Q: An arginine sits beside a second arginine on a helix of our target, the human mitochondrial mRNA pseudouridine synthase RPUSD3. What suits the surface around it?

The target: LGVRPVPEDAGFGTEARHQRQPRGSCQRSGPLGDQPFAGLLPKNLSREELVDALRAAVVDRKGPLVTLNKPQGLPVTGKPGELTLFSVLPELSQSLGLREQELQVVRASGKESSGLVLLSSCPQTASRLQKYFTHARRAQRPTATYCAVTDGIPAASEGKIQAALKLEHIDGVNLTVPVKAPSRKDILEGVKKTLSHFRVVATGSGCALVQLQPLTVFSSQLQVHMVLQLCPVLGDHMYSARVGTVLGQRFLLPAENNKPQRQVLDEALLRRLHLTPSQAAQLPLHLHLHRLLLPGTRARDTPVELLAPLPPYFSRTLQCLGLRLQ

The starting nanobody: EVQLVESGGGLVKPGGSLRLSCAASGFTFSNYAAAWFRQAPGKEREFVSAISWSGSTYYADSVKGRFTISRDNAKNSLYLQMNSLRAEDTAVYYCAATPGYEDFYSPHEYDYWGQGTLVTVSS

Predicted complex (target, then binder):
Amino acid sequence: LGVRPVPEDAGFGTEARHQRQPRGSCQRSGPLGDQPFAGLLPKNLSREELVDALRAAVVDRKGPLVTLNKPQGLPVTGKPGELTLFSVLPELSQSLGLREQELQVVRASGKESSGLVLLSSCPQTASRLQKYFTHARRAQRPTATYCAVTDGIPAASEGKIQAALKLEHIDGVNLTVPVKAPSRKDILEGVKKTLSHFRVVATGSGCALVQLQPLTVFSSQLQVHMVLQLCPVLGDHMYSARVGTVLGQRFLLPAENNKPQRQVLDEALLRRLHLTPSQAAQLPLHLHLHRLLLPGTRARDTPVELLAPLPPYFSRTLQCLGLRLQ
Amino acid sequence: EVQLVESGGGLVKPGGSLRLSCAASGFTFSNYAAAWFRQAPGKEREFVSAISWSGSTYYADSVKGRFTISRDNAKNSLYLQMNSLRAEDTAVYYCAATPGYEDFYSPHEYDYWGQGTLVTVSS
Repeated sequence: LGVRPVPEDAGFGTEARHQRQPRGSCQRSGPLGDQPFAGLLPKNLSREELVDALRAAVVDRKGPLVTLNKPQGLPVTGKPGELTLFSVLPELSQSLGLREQELQVVRASGKESSGLVLLSSCPQTASRLQKYFTHARRAQRPTATYCAVTDGIPAASEGKIQAALKLEHIDGVNLTVPVKAPSRKDILEGVKKTLSHFRVVATGSGCALVQLQPLTVFSSQLQVHMVLQLCPVLGDHMYSARVGTVLGQRFLLPAENNKPQRQVLDEALLRRLHLTPSQAAQLPLHLHLHRLLLPGTRARDTPVELLAPLPPYFSRTLQCLGLRLQ
Repeated sequence: EVQLVESGGGLVKPGGSLRLSCAASGFTFSNYAAAWFRQAPGKEREFVSAISWSGSTYYADSVKGRFTISRDNAKNSLYLQMNSLRAEDTAVYYCAATPGYEDFYSPHEYDYWGQGTLVTVSS
């Protein structure tokens, strides 16, 4: 056996061992309705303003690699004419002094989430890393770690979430729907088996700070995986209504009968977060691609770790709930 | 049997146009995202364009404004209209499909591939 180049194979890192007690109250918002959540993109953002925001979001540059901390709410892709990360890559490349070289997305946080985006100005580097990530997923070796705050505490402190998922078009909206016991015909109709690992890092106020490691790619899989654990991600206004409560017990509602709705939080949680119900309906999704492992530049080099800081609204939520990443 | 079969490649002068087609069979095409990739001799395969099953489109910067992707789910077909062709567009063009469409720009995420159709742009 050769030298093991990966310094950590658990995928979750050592920060998950840290216990935290509440330290104090979170910072209150200013007067009603003014700044509900710090660090979000403004509405009516111009193209030039988006490029400036992404330039400011650069957290690392090494050779052809550019690493961003993507703000929540910025889609990676979209309809023609829509402002997306993909749509402004040429202007971003120029702003970073990369002339006419095309920046390519190598890896990105999910559409509605925040966190790491890895770009490359070199097609060969992009191809090598994309292959590395695909091979790692097929080998069930996690390279990406998301942090999430969940409404509810998973029954197990760690585990795997397996689900067969399908995209369905319901009332003009594309939704991810679980499929029980998929047949071969279901697979050919686009049902895909998905897998993620999770670990509860901290709990408090009926919520959990959870690390999630996807091992498959599917639209909204981490949000739906947490719904299947009866612990929707905080700020999940697409799938959280699939969790109902009767006599204090949570259960899954049929996906076909539960269109996207603004997430409803109980009164105790609203008090802990210092939010009105109107402000809670505007909660950003608390799902953040926090950590990526990259291969070393040489075969024997240790993996390189990329980190994206938690967004201000995410950190505020942790403070309010007495949760710490470490 | 799952198949993606490209057609419509050929020789064209710079500034000319071609329309590529990809016929899908053996799976429910309308439930898949679809994409075009290309590979020039001695080069890595690169993303050209993708379309989600809901119709959202995206393009590599090098082809934006010149190429148009479309799909016809009733005919199980994907198309790429290529206008204002340049010598650097010379490549084998591949049709690809995947039910998981968040990473349309990565060829390693696609489940099904065609055999390719050659496009040559030369004087």

A: We can compare each mutant with the parent, the best design so far. Structures and binding changes alike are computed, not measured. Numbering runs sequentially along each chain, not by an antibody scheme.

Q: The starting binder has no reliable pose to give contacts. If Tyr32Trp + Pro107Ser were the only difference, would binding stay the same?

A: No, it is predicted to increase, and this becomes the parent. Trp32 in CDR1 rests on target Gly190, while Ser107 in CDR3 grazes target Gln130. Removing proline may free the loop, but neither swap is tested alone.

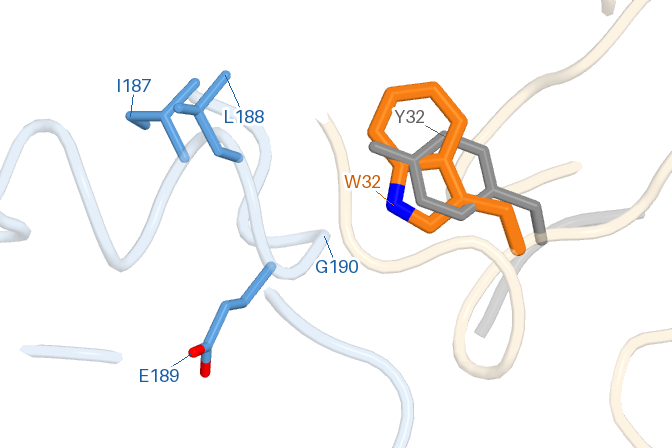
Tyr32Trp, with the old side chain gray, the new orange, and target Ile187 to Gly190 blue. Only one of the repeated predictions is pictured each time, with dashes for its possible hydrogen bonds; the discussion ignores those that don't recur across predictions.

Q: Binder Trp32 meets target Gly190, and Ser54 in CDR2 has no steady partner. Is Trp32Tyr + Ser54Arg tighter or looser?

A: Tighter, by prediction, and both swaps carry forward. Tyr32 hydrogen-bonds to the target backbone at Ile187 and Leu188, and Arg54 to target His169. Either polar addition could help.

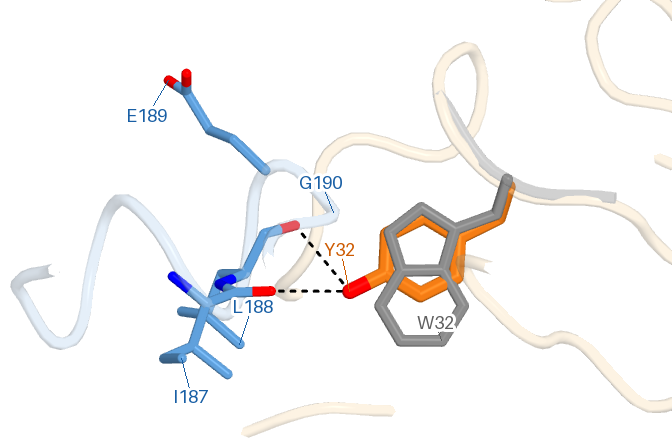
Trp32Tyr beside target Ile187 to Gly190.

Q: Binder Arg54 bonds to target His169, and Tyr58 lies against target Gly78. Is Arg54Ser + Tyr58Phe a better binder?

A: No, it is predicted to be far poorer, so the parent stays. No dependable pose remains. Both swaps remove hydrogen-bonding groups, but the blame cannot be divided.

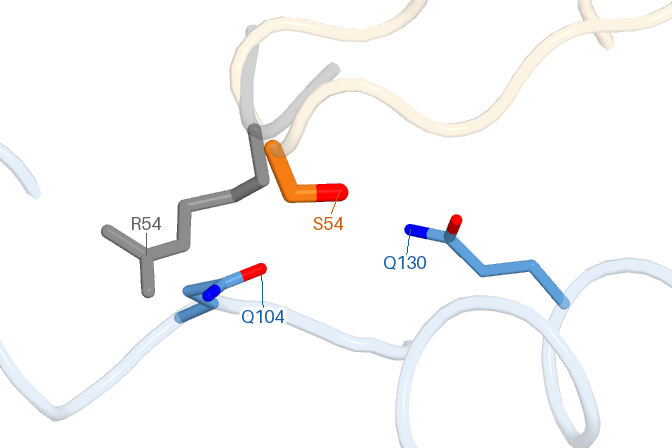
Arg54Ser near target Gln104 and Gln130, with the old binder overlaid on the new pose.

Q: Binder Trp53 covers target Leu167, Glu168 and His169, while Tyr59 skims target Phe86. Does Trp53Phe + Tyr59Phe bind more tightly or more loosely?

A: Neither; modelled binding is similar, and the parent stays. Phe53 meets target Leu167 and Asn174, and Phe59 remains marginal. A smaller ring seems adequate at 53.

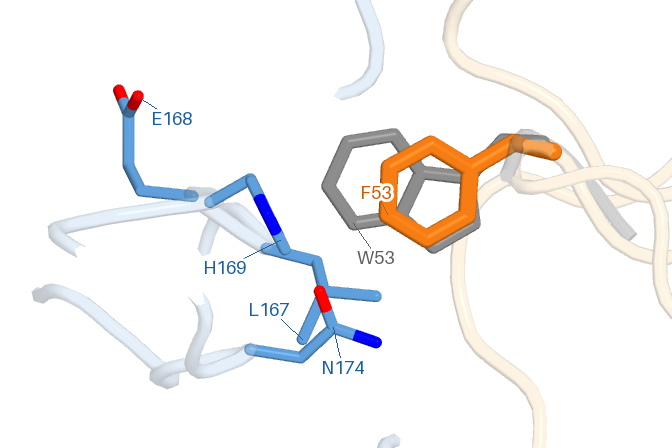
Trp53Phe among target Leu167, Glu168, His169 and Asn174.

Q: Binder Arg54 still holds target His169, and Glu109 in CDR3 touches target Val217. With Arg54Ser + Glu109Asp, would binding stay the same?

A: No, it is expected to increase, giving a new parent. Ser54 only brushes target Asn174, but Asp109 forms a salt bridge with target Arg137, and binder Gly100 gains backbone hydrogen bonding with target Ser219. These gains may outweigh losing the arginine.

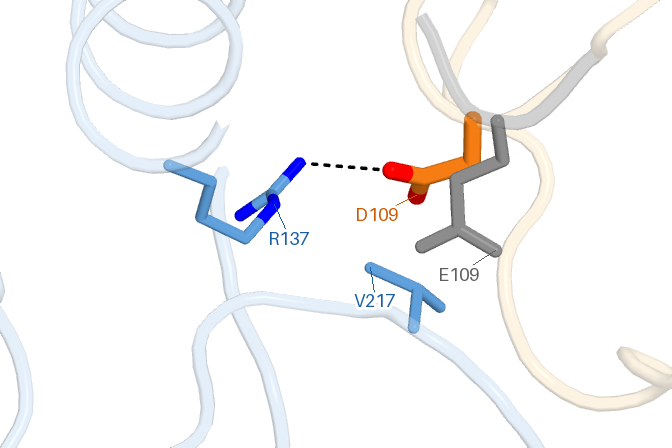
Glu109Asp beside target Arg137 and Val217.

Q: Binder Gly26 in CDR1 grazes target Leu188, and Gly100 in CDR3 bonds to target Ser219. Is Gly26Leu + Gly100Val tighter or looser?

A: Neither; predicted affinity roughly matches the parent, which stays. The pose changes, however: Leu26 meets target Val76, and Val100 meets target Lys131, Thr134 and His135. The added bulk may not fit the earlier arrangement.

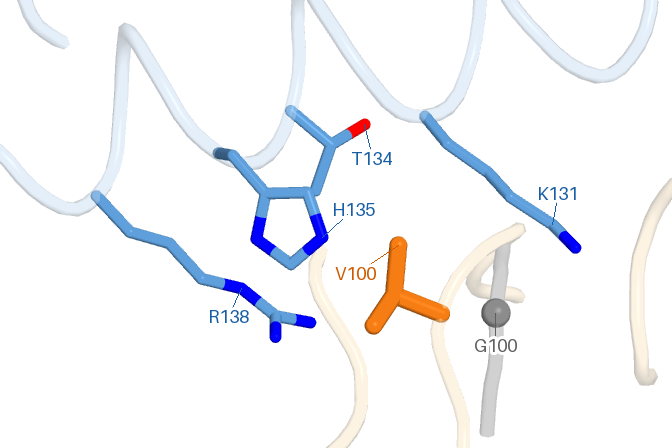
Gly100Val near target Lys131, Thr134 and His135, with the old binder overlaid on the new pose.

Q: Binder Ser107 skims target Gln130, and Asp109 pairs with target Arg137. Is Ser107Gly + Asp109Glu a better binder?

A: No, it is computed to be far poorer and is dropped. It has no reliable pose. Glycine might make CDR3 too flexible, though its effect is not isolated.

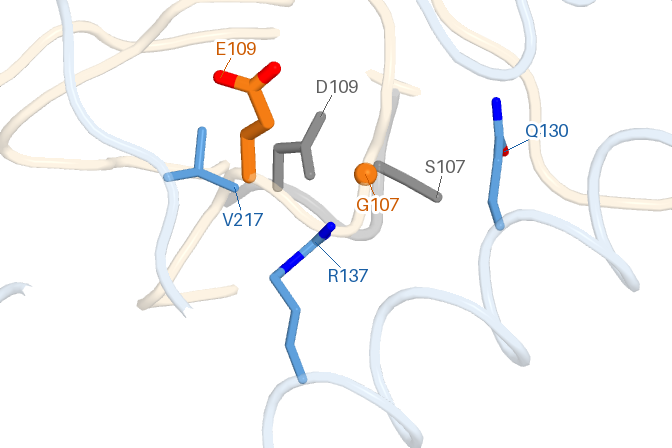
Ser107Gly + Asp109Glu with target Gln130, Arg137 and Val217.

Q: Binder Trp53 now contacts target Leu167, Glu168 and Asn174, and Asp109 has its bridge. Does Trp53Tyr + Asp109Glu bind more tightly or more loosely?

A: More loosely in the prediction, so the parent stays. Tyr53 hydrogen-bonds to target Ser219, and Glu109 keeps the bridge, but binder Gly100 loses a hydrogen bond to that serine. The new hydroxyl may compete with the loop backbone.

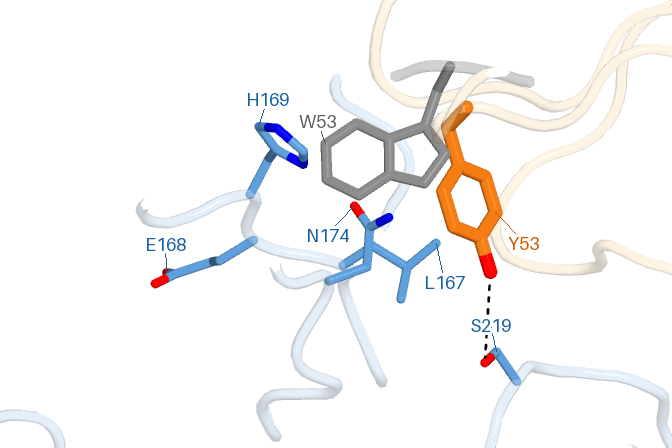
Trp53Tyr near target Leu167, Asn174 and Ser219.

Q: Binder Ser56 in CDR2 hardly reaches target Lys79, and Asp109 bridges to target Arg137. Would Ser56Thr + Asp109Glu leave binding the same?

A: No, predicted binding falls sharply, and the mutant is dropped. Threonine's branching might disturb CDR2, but without a trustworthy pose, contacts cannot explain it.

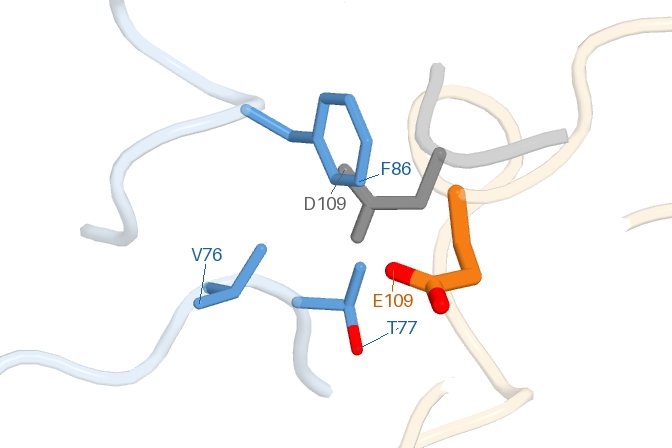
Asp109Glu near target Val76, Thr77 and Phe86, with the old binder overlaid on the new pose.

Q: Binder Tyr101 in CDR3 leans on target Val217, with Asp109 bridged as before. Is Tyr101His + Asp109Glu tighter or looser?

A: Tighter, as modelled, and it becomes the parent. His101 keeps the valine contact, while Glu109 reaches target Arg137, Thr134 and Val217. Since glutamate also appears in losing mutants, its partner swap probably makes the difference.

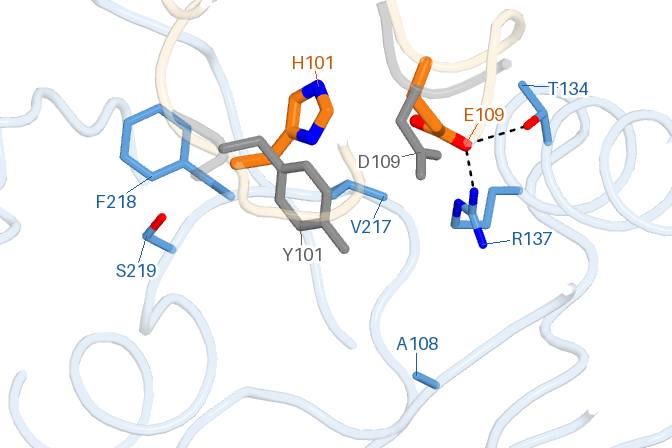
Tyr101His + Asp109Glu near target Thr134, Arg137 and Val217.

Q: Binder framework Asp61 sits against the like-charged target Glu102. In CDR3, Thr98 grazes target Lys192, His101 meets target Val217, and Ser106 meets target Gln130. Is Asp61Lys + Thr98Glu + His101Leu + Ser106Asp a better binder?

A: Yes, it is predicted to be better, and all four carry forward. Lys61 rests on target Pro90, and Glu98 forms a salt bridge with target Lys192. Leu101 only brushes the valine, and Asp106 keeps the glutamine contact. Relieved repulsion and a new charge pair are plausible reasons, though neither is isolated.

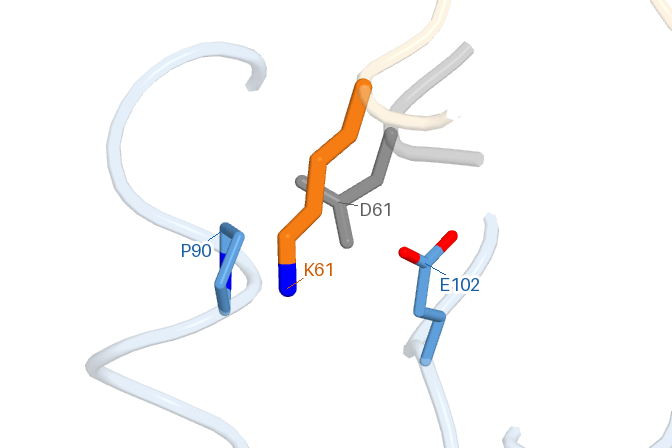
Asp61Lys beside target Pro90 and Glu102.

Q: Binder Lys61 touches target Pro90. The binder's own Glu102, in CDR3, bonds to the target's Lys111 backbone and touches its Ser219. Does Lys61Arg + Glu102Asp bind more tightly or more loosely?

A: Neither; it is expected to bind about as well, and the parent stays. Arg61 keeps the proline contact, and the shorter Asp102 hydrogen-bonds to target Ser219, perhaps an even trade.

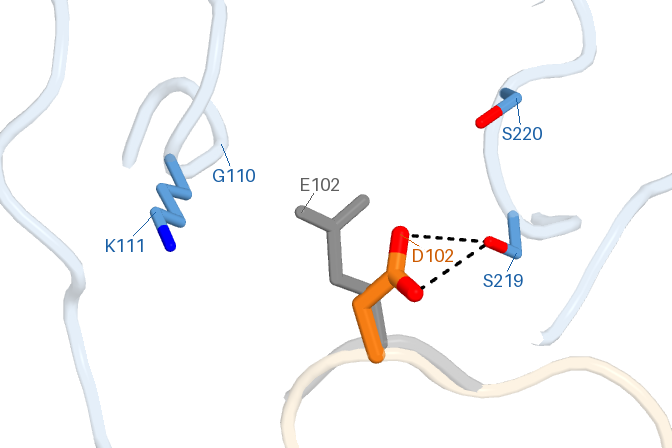
Glu102Asp near target Lys111 and Ser219.

Q: Binder Lys61 is still on target Pro90, while Asp103 in CDR3 touches target Val76 and hydrogen-bonds to target Thr77. With Lys61Arg + Asp103Glu, would binding stay the same?

A: No, computed binding decreases slightly, so the parent stays. Arg61 gains a salt bridge with target Glu102, but Glu103 loses the threonine bonds and just grazes target Ala108. The longer acid probably fits less well.

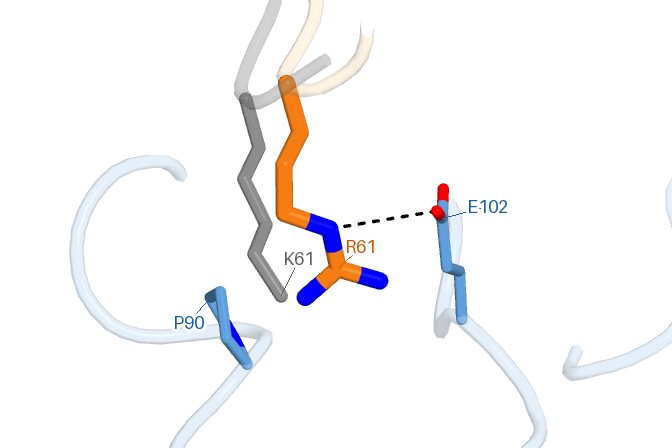
Lys61Arg beside target Pro90 and Glu102.

Q: Binder Ser54 brushes target Asn174, and Lys61 meets target Pro90. Is Ser54Tyr + Lys61Arg tighter or looser?

A: Slightly looser, by prediction, and it is dropped. Tyr54 lies against target Asn174, and Arg61 against target Pro90 and Glu102. Binder Asn31 and Tyr32 lose packing on target Glu189 and Leu188, which may offset those gains.

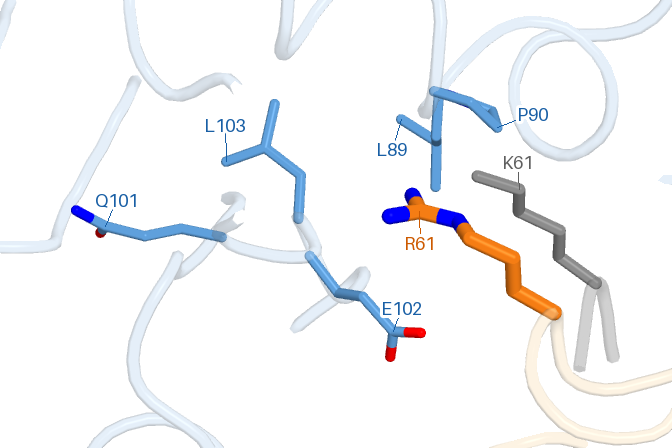
Lys61Arg near target Leu89, Pro90 and Glu102.

Q: Binder His108 in CDR3 lies along target Ser127, Gln130 and Lys131. Is His108Phe a better binder?

A: No, they are predicted to be on par, and the parent stays. Phe108 keeps those contacts and adds target Thr134, suggesting that this helix accepts either ring.

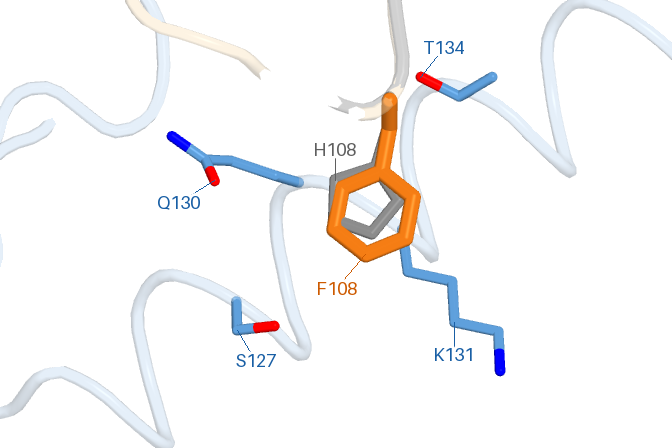
His108Phe against target Ser127, Gln130, Lys131 and Thr134.

Q: Binder Ser54 skims target Asn174, and binder Glu102 contacts target Lys111 and Ser219. Does Ser54Glu + Glu102Asp bind more tightly or more loosely?

A: Neither; modelled binding is similar, and the parent stays. Glu54 hydrogen-bonds to target Asn174, and Asp102 to target Thr77 and Ser219. Packing lost elsewhere may cancel the benefit.

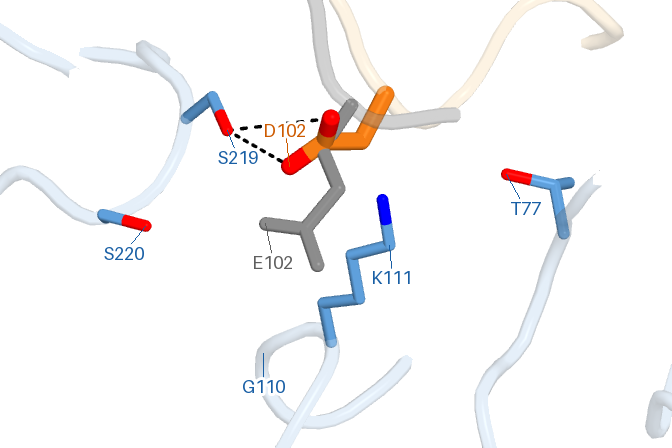
Glu102Asp near target Thr77, Lys111 and Ser219.

Q: Which design is best overall?

A: The one differing from the start by Asp61Lys + Thr98Glu + Tyr101Leu + Ser106Asp + Pro107Ser. It is predicted to bind far better, with a confidently modelled interface.

Its sequence: EVQLVESGGGLVKPGGSLRLSCAASGFTFSNYAAAWFRQAPGKEREFVSAISWSGSTYYAKSVKGRFTISRDNAKNSLYLQMNSLRAEDTAVYYCAAEPGLEDFYDSHEYDYWGQGTLVTVSS

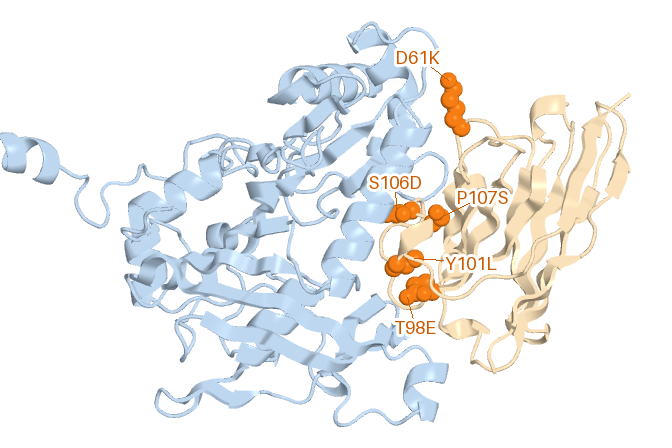
The final complex, with the target pale blue, the binder pale orange, and side chains differing from the start as orange spheres.

Q: What does this target want from a binder?

A: The predictions favor an acidic CDR3, with Glu98, Glu109 and Asp111 pairing with target Lys192, Arg137 and Arg138 respectively. Either acid can make the bridge from 109. The short Asp103 suits target Thr77, and Gly100 offers its backbone to target Ser219.

Aromatic binder residues supply packing: Tyr32 at target Leu188, where it also bonds to the backbone, Trp53 at target Leu167, Tyr58 at target Gly78, Tyr105 at target Phe86, and histidine or phenylalanine at 108 along the helix.

The predictions also favor avoiding an acid at binder position 61, near target Glu102, and keeping serine at 107 over proline or glycine. Binder Tyr53, Thr56, Phe58 and Glu103 deserve caution too, though each appears only alongside another swap.